# Mutating a minibinder against a thioredoxin family protein

The target was a thioredoxin family protein from Gammaproteobacteria.

Target sequence: MTNLSIKALGITLALSFSVSAQALDLGQSAPEFSLPQLSTTQVNSLSQYRGKVVYLDFWASWCAPCRTSFPLLEKLYQSHKDQGFTLVAINMDEELEAANRFLKTYPATFDILRDAKGEWADAYGVETMPTSFIIDKKGVVRHIHSGFAKDDIADIEKMVTKLLAESL

Starting binder sequence: MKKVYELETSEKGEKVIIEEDDDYDDDDNIKYYNVEVEKDGKKYKFEALVERDDDDNFFVEFAGDEDTQKLSIPLKRFIIRFLKSLQ

Predicted complex (target, then binder):
């Protein structure tokens, strides 16, 4: 057996980011992200989706459950996009090419933004992947979903349709 | 011959063991690794694959949904960077 012991003692010098693992609670206003689109230089902010129910999904190309979720999320988006629903997927790959490769296999028509440094994942309290948030028409977090299993999509859709029926 | 890599992260008590998985003698462009993470007295085990494309870019995917979902994003990024460095 050959052991290659790598000196991979990474000393994390991240100053100031230990401030608060503030868990984002239900009923709070969602943090107001401002992030570039994956494929363009255009910046999207959460406020531009006000008046819509938003499914916000933090994902990466190396994420096994993300391969399961993306086709189901695309179907959910297509089913409700004309009723005031939108889906925003925030990519966390360090390298853009990895995200693009994933999307060749699992194409999506909803908005895809990029948070390569994880700044907004931190603001949302995302610790594991995938993590998703359902945000109502007023920008308030109504559901937080960690992980993804195929059977989750039915309960997600019920919540989306309930929130779509709410008035501003 | 299986190569084994033992890594310590910046987190106290967190250790990563990576072993080449020679049992999958597939495409020359895909390499498999068994990954074990020890953290807080618990062990997490999953598989990673590294694929090389036609332009010599490397891409990492994890398998083993339950265990990978329980690990932090910074740890997964560290493992990804390490696996790419082996190529």
């Amino acid at each position: 057996m050959t052991n290659l012991s790598i000196k991979a003692l990474g000393i994390t010098l991240a100053l100031s980011f230990s401030v608060s693992a503030q868990a984002l609670d239900l009923g709070q206003s969602a943090p107001e992200f401002s992030l570039p689109q994956l494929s363009t230089t255009q910046v999207n902010s959460l406020s531009q989706y006000r008046g819509k129910v938003v499914y916000l999904d933090f994902w990466a190309s190396w994420c096994a459950p993300c391969r399961t979720s993306f086709p189901l999320l695309e179907k959910l988006y297509q089913s409700h996009k004309d009723q005031g629903f939108t889906l925003v997927a925030i990519n966390m790959d360090e390298e853009l090419e990895a995200a693009n490769r994933f999307l060749k296999t699992y194409p999506a028509t909803f908005d895809i933004l990029r948070d390569a440094k994880g700044e907004w994942a931190d603001a949302y309290g995302v610790e594991t992947m995938p993590t998703s948030f359902i945000i109502d028409k007023k920008g308030v977090v109504r559901h937080i979903h960690s992980g993804f299993a195929k059977d989750d999509i039915a309960d997600i859709e019920k919540m989306v349709t309930k929130l779509l029926a709410e008035s501003l | 011959m299986k190569k084994v890599y033992e890594l310590e992260t910046s987190e106290k008590g967190e250790k990563v063991i990576i072993e080449e998985d020679d049992d999958y003698d597939d495409d020359d462009n895909i390499k498999y690794y068994n990954v074990e993470v020890e953290k807080d007295g618990k062990k997490y085990k999953f598989e990673a694959l590294v694929e090389r494309d036609d332009d010599d870019n490397f891409f990492v995917e994890f398998a083993g949904d339950e265990d990978t979902q329980k690990l932090s994003i910074p740890l997964k990024r560290f493992i990804i960077r390490f696996l790419k460095s082996l190529q």

All structures and changes in binding described here were predicted by a computational model, and none was measured.

## Step 1: R77M

The starting design served as the first template, the running best on which mutations were made. Its R77, in helix 2, hydrogen-bonded to the backbone of target M92 and A116 and lay against E94. R77M was predicted to be neutral, so the template stayed. The binder adopted a different pose, with methionine resting on target W62 and E94. The new nonpolar contact may have offset the lost hydrogen bonds.

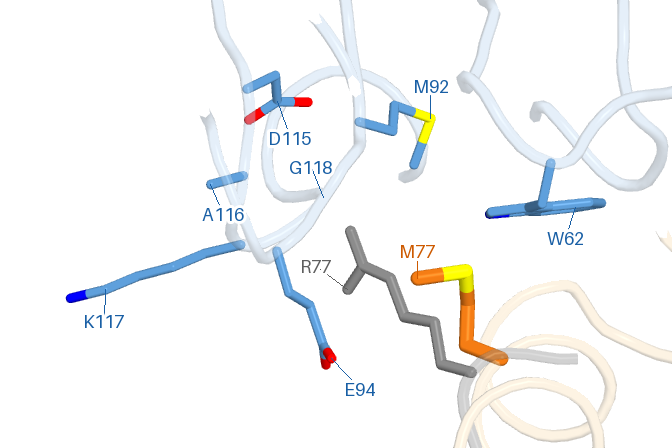
R77M near target W62, M92, E94 and A116, with the old side chain gray, the new one orange and target residues blue. These views use one predicted model apiece and draw its polar contacts as dashes; a bond that most other predictions lack is treated as absent in the text.

## Step 2: S10N

Binder S10 sat in a loop without any consistent target contact. With S10N, the modelled interaction was essentially unchanged, and the mutation was not kept. Asparagine found no lasting partner either, which probably explains the indifference.

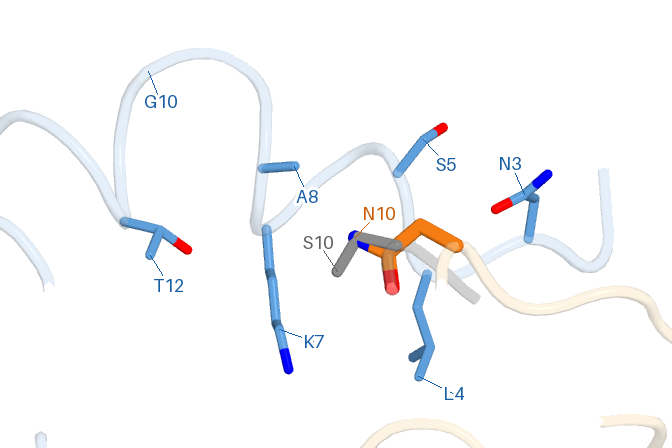
S10N with target residues including L4, S5, K7, A8 and T12.

## Step 3: V4I and R77S

V4I changed a strand 1 residue that had no regular target contact, while R77S removed the arginine that reached target M92, A116 and E94. The pair was computed to be highly unfavorable and was dropped. No reliable pose emerged. Serine may have been too short to replace either arginine's hydrogen bonds or methionine's packing, although a contribution from V4I could not be excluded.

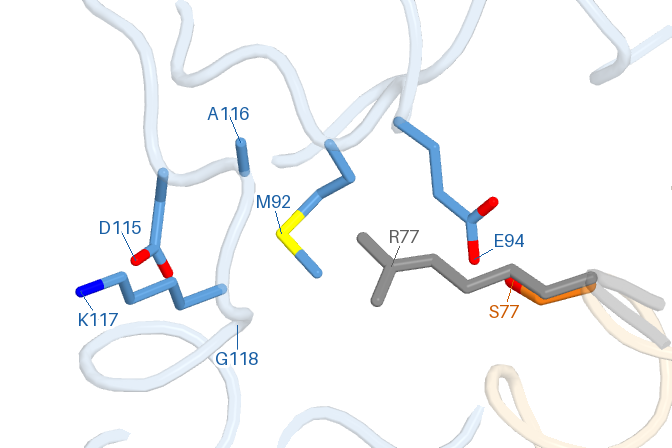
R77S with target M92, E94 and D115 through G118.

## Step 4: D65P and F82H

Binder D65, in helix 1, lay against target A64 and P65, whereas F82, in helix 2, had no stable contact. D65P with F82H scored level with the template, which was retained. The pose changed, and neither new residue engaged the target consistently. The aspartate's packing therefore seemed dispensable, at least in this alternative arrangement.

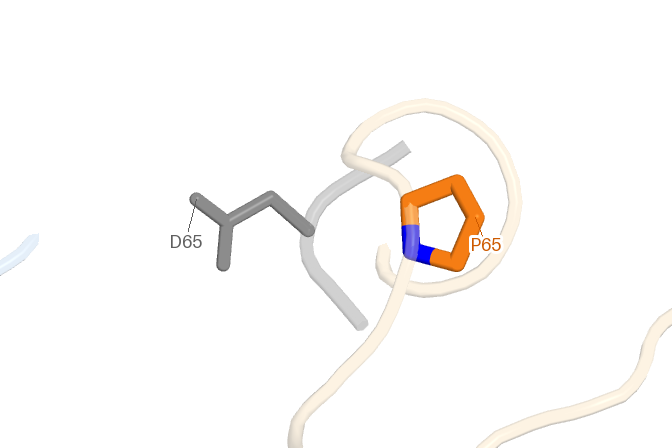
D65P, with the old binder laid onto the new pose and no target residue near enough to draw.

## Step 5: Y5L and I80D

Y5L altered a strand 1 residue with no persistent target contact, and I80D replaced a helix 2 isoleucine that rested on target W62. This variant was predicted to bind far more weakly and was discarded. Leucine gained no contact. Aspartate still met W62, but it placed a negative charge against the aromatic ring and close to target E94. Poor solvation and repulsion were plausible causes, though I80D was not tested alone.

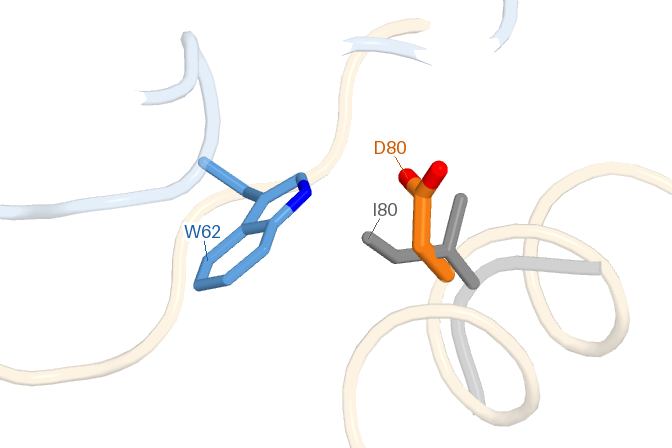
I80D beside target W62.

## Step 6: K2M and V4N

Neither binder K2, in a loop, nor V4, in strand 1, held a steady contact with the target. Combining K2M and V4N left predicted binding about where it was, and neither was adopted. The pose shifted, but both positions remained unengaged, suggesting that this end of the binder contributed little directly.

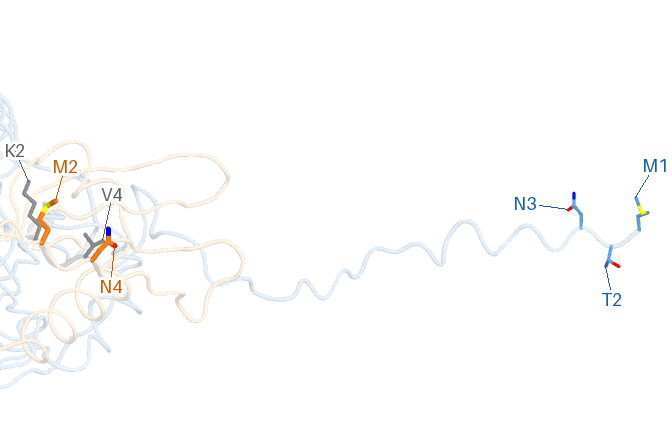
K2M and V4N near target M1, T2 and N3.

## Step 7: E61R

Binder E61, in strand 5, formed a salt bridge with target R67. E61R reversed its charge. The modelled interaction got stronger, and this variant became the template. The new arginine sat near the like charge of R67, an arrangement that would ordinarily be repulsive. The contacts did not explain the gain, but the original salt bridge was apparently not required.

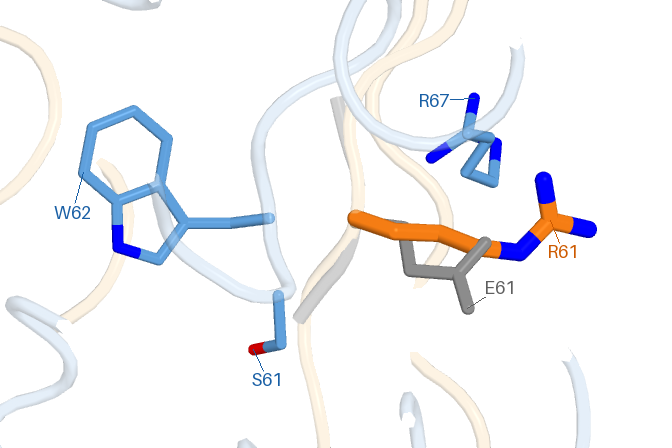
E61R with target S61, W62 and R67.

## Step 8: E51D and I73L

Binder E51, in strand 4, made a salt bridge with target R101. I73, in helix 2, nestled among target W62, M92, E127, T128 and M129, and shared a backbone hydrogen bond with E127. Together, E51D and I73L scored far below the template and were rejected.

Aspartate preserved the salt bridge and also leaned on R101. Leucine, however, retained only W62 and M129 and lost the backbone bond. This pointed to I73L as the likelier cause, without isolating it. Isoleucine branches closer to the backbone than leucine does, and that shape may have fitted the site better.

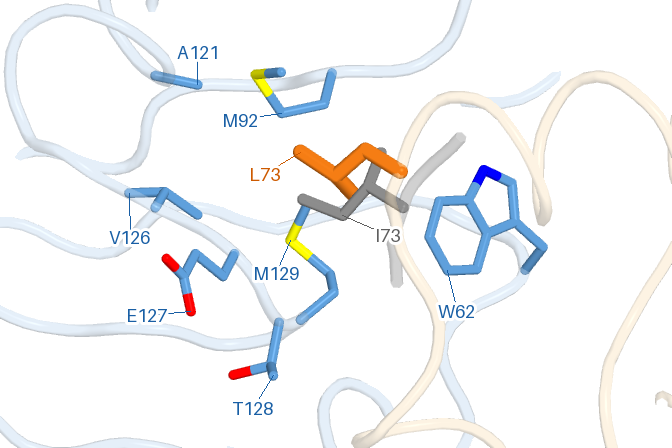
I73L among target residues including W62, M92, E127, T128 and M129.

## Step 9: D55N and A63L

D55N removed a charge from a binder loop position with no sustained target contact. A63L enlarged a strand 5 residue that only grazed target A64 and R67. The combination was predicted to be beneficial, and both mutations entered the template. Asparagine remained unengaged and leucine's contact stayed slight, but binder D65 gained a hydrogen bond to target T68. A small adjustment of the neighboring structure may have helped, though neither mutation could be credited individually.

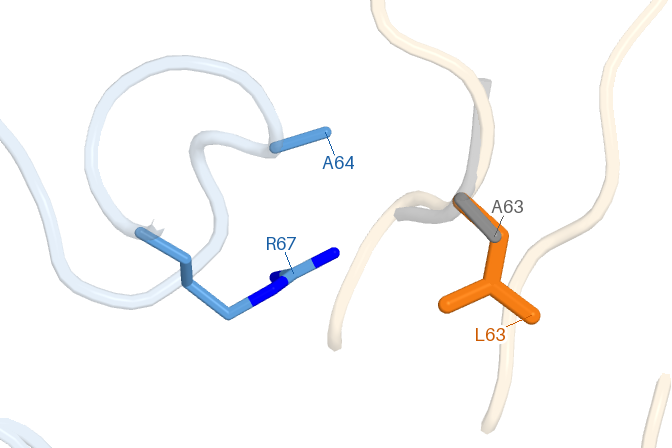
A63L next to target A64 and R67.

## Step 10: F59H

Binder F59, in strand 5, covered E97, A98 and R101 on a target helix. F59H was predicted to be severely deleterious, so phenylalanine stayed. The model could no longer place the binder with confidence. Histidine is smaller and more polar, and it probably made a poor cover for the alanine and the aliphatic portions of the two charged side chains.

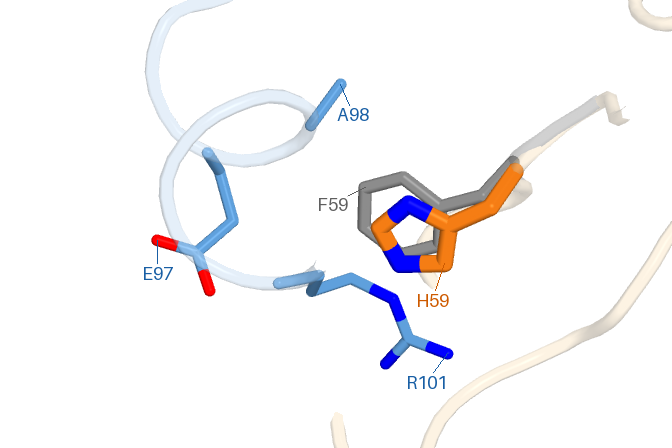
F59H, laid onto the earlier design's pose, with target E97, A98 and R101.

## Step 11: L71E

Binder L71 lay in the loop before helix 2, just brushing target E127 and T128. L71E made the modelled interaction much weaker and was not carried forward. The complex had no dependable pose, and the leucine's slight contacts hardly accounted for so large an effect. Glutamate may have been repelled by target E127, or leucine may have supported the binder's own structure near I73.

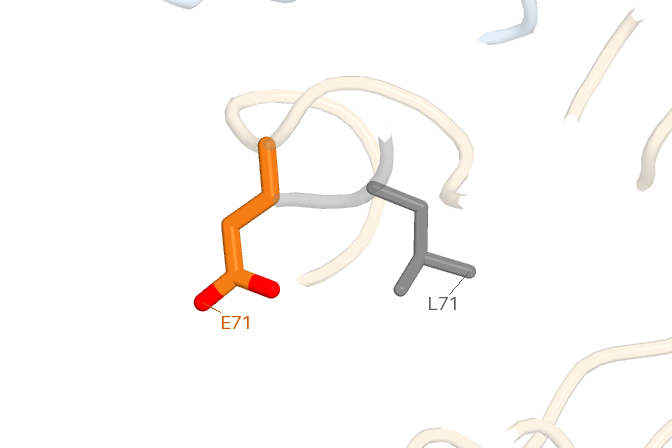
L71E, laid onto the earlier design's pose, with no target residue close enough to show.

## Step 12: K76L and R77Q

In helix 2, binder K76 lay along target W62, while R77 still hydrogen-bonded to the M92 and A116 backbone and touched E94. The variant carrying K76L and R77Q was predicted to bind more tightly, making it the new template.

Leucine kept the W62 contact, and glutamine only skimmed W62, M92 and E94. A nonpolar leucine may have suited the tryptophan better than lysine had, but the two mutations were not separated. As in step 1, the arginine's hydrogen bonds appeared to be replaceable.

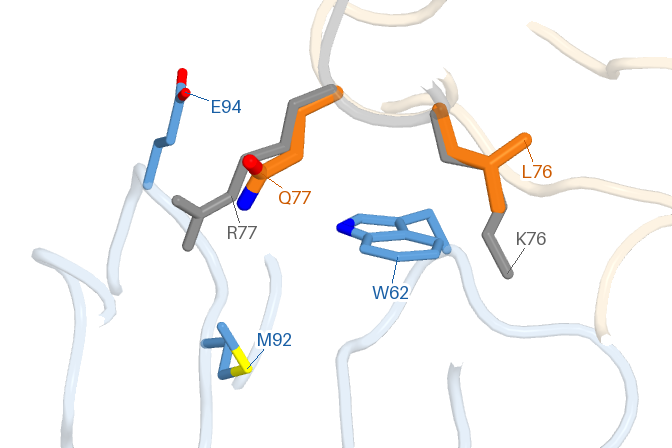
K76L and R77Q with target W62, M92 and E94, the old binder laid onto the new pose.

## Step 13: F59W

F59W put a larger ring in place of the binder phenylalanine that rested on target E97, A98 and R101. The change was computed to be neither favorable nor unfavorable, and the template kept F59. Tryptophan maintained those contacts and extended to target E95. Taken with step 10, this suggested a need for a large, mostly nonpolar ring, with no further reward for extra size.

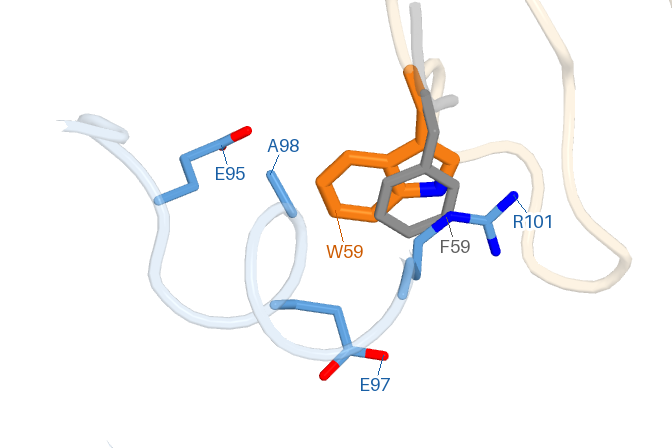
F59W against target E95, E97, A98 and R101.

## Step 14: E8S and G64I

Binder E8, in strand 1, lightly touched target I11 and T12, and the loop residue G64 made a glancing contact with target A64. E8S with G64I scored below the template and was set aside. Serine had no lasting contact, while isoleucine only brushed target A64 and R67. These small differences left the result unexplained, although a branched residue may have strained a loop that relied on glycine's flexibility.

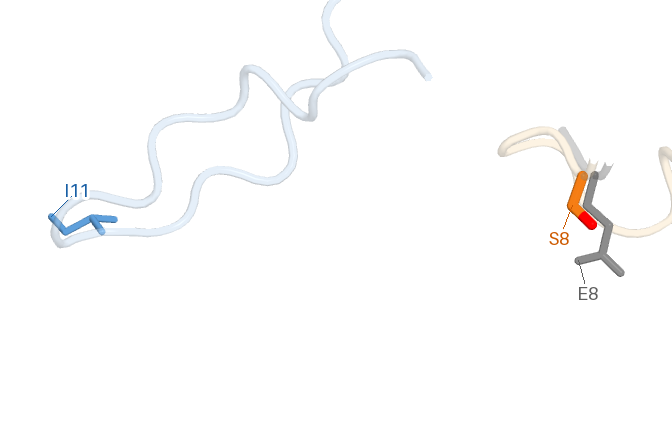
E8S near target I11.

## Step 15: D65E and R81Q

Binder D65 lay against target A64 and P65 and hydrogen-bonded to T68, while R81, in helix 2, formed a salt bridge with target E94. The predicted effect of D65E with R81Q was neutral, leaving the template unchanged. Glutamate reproduced the aspartate's contacts, and glutamine hydrogen-bonded to E94. Both sites seemed to accept a substitute that preserved the polar partnership.

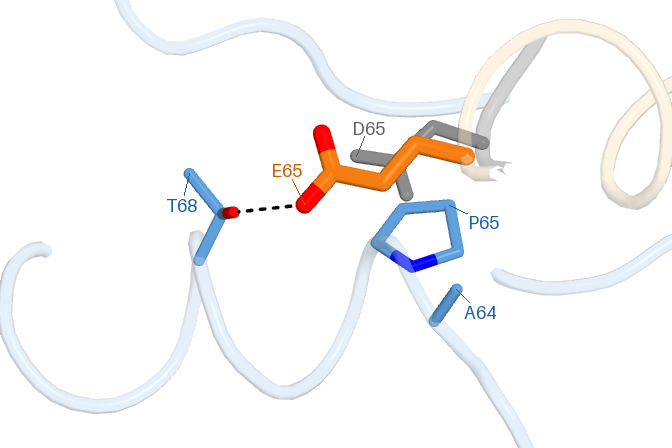
D65E with target A64, P65 and T68.

## Step 16: F62Y and F78W

Binder F62, in strand 5, packed against target W62, shared a backbone hydrogen bond with it, and made another bond through the backbone to R67. F78, in helix 2, rested on target I11 and L13. F62Y and F78W together were computed to be strongly unfavorable and were not kept.

The pose shifted. Tyrosine lay against target A64 and R67, while binder L63 took over the packing and backbone bond with W62. The new tryptophan had no consistent contact, binder E51 lost its salt bridge to target R101, and F59 left E97 and A98. Strand 5 seemed to have slipped along the target, perhaps because one or both enlarged rings no longer fitted.

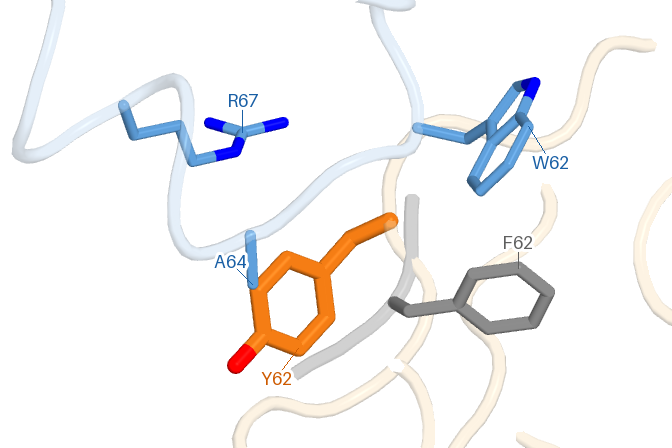
F62Y with target W62, A64 and R67.

## The final design

The best design was the template from step 12, carrying D55N, E61R, A63L, K76L and R77Q. It was predicted to bind far more tightly than the starting design, and its interface was modelled with confidence.

Final binder sequence: MKKVYELETSEKGEKVIIEEDDDYDDDDNIKYYNVEVEKDGKKYKFEALVERDDNDNFFVRFLGDEDTQKLSIPLLQFIIRFLKSLQ

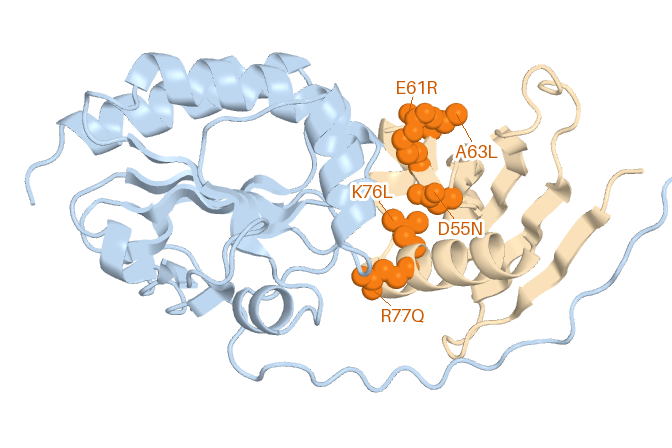
The final complex, with the target pale blue, the binder pale orange and side chains that differ from the start shown as orange spheres.

## What the predictions favored

The predictions favored nonpolar packing around target W62, supplied by binder F62, I73, L76 and I80. Backbone hydrogen bonds from F62 to W62 and from I73 to target E127 accompanied this cluster. A second patch, target E97, A98 and R101, suited phenylalanine or tryptophan at binder position 59. Binder Y5, S10, P74 and F78 also met the target's N-terminal segment in the final model, though their individual value was not established.

Around these patches, the favored design paired binder E51 with target R101, D65 with T68, R81 with E94, and K84 with E95. Glutamate at 65 and glutamine at 81 were tolerated together. Arginine was preferred over glutamate at 61 for reasons that remained unclear, and position 77 accepted methionine or, alongside L76, glutamine.

The clearest changes to avoid were histidine at 59 and glutamate at 71. Evidence from paired mutations also argued against aspartate at 80, leucine at 73, serine at 77, larger rings at 62 and 78, and E8S combined with G64I. Overall, the predictions were more sensitive to the shape and nonpolar character of the packing residues than to the polar contacts around them.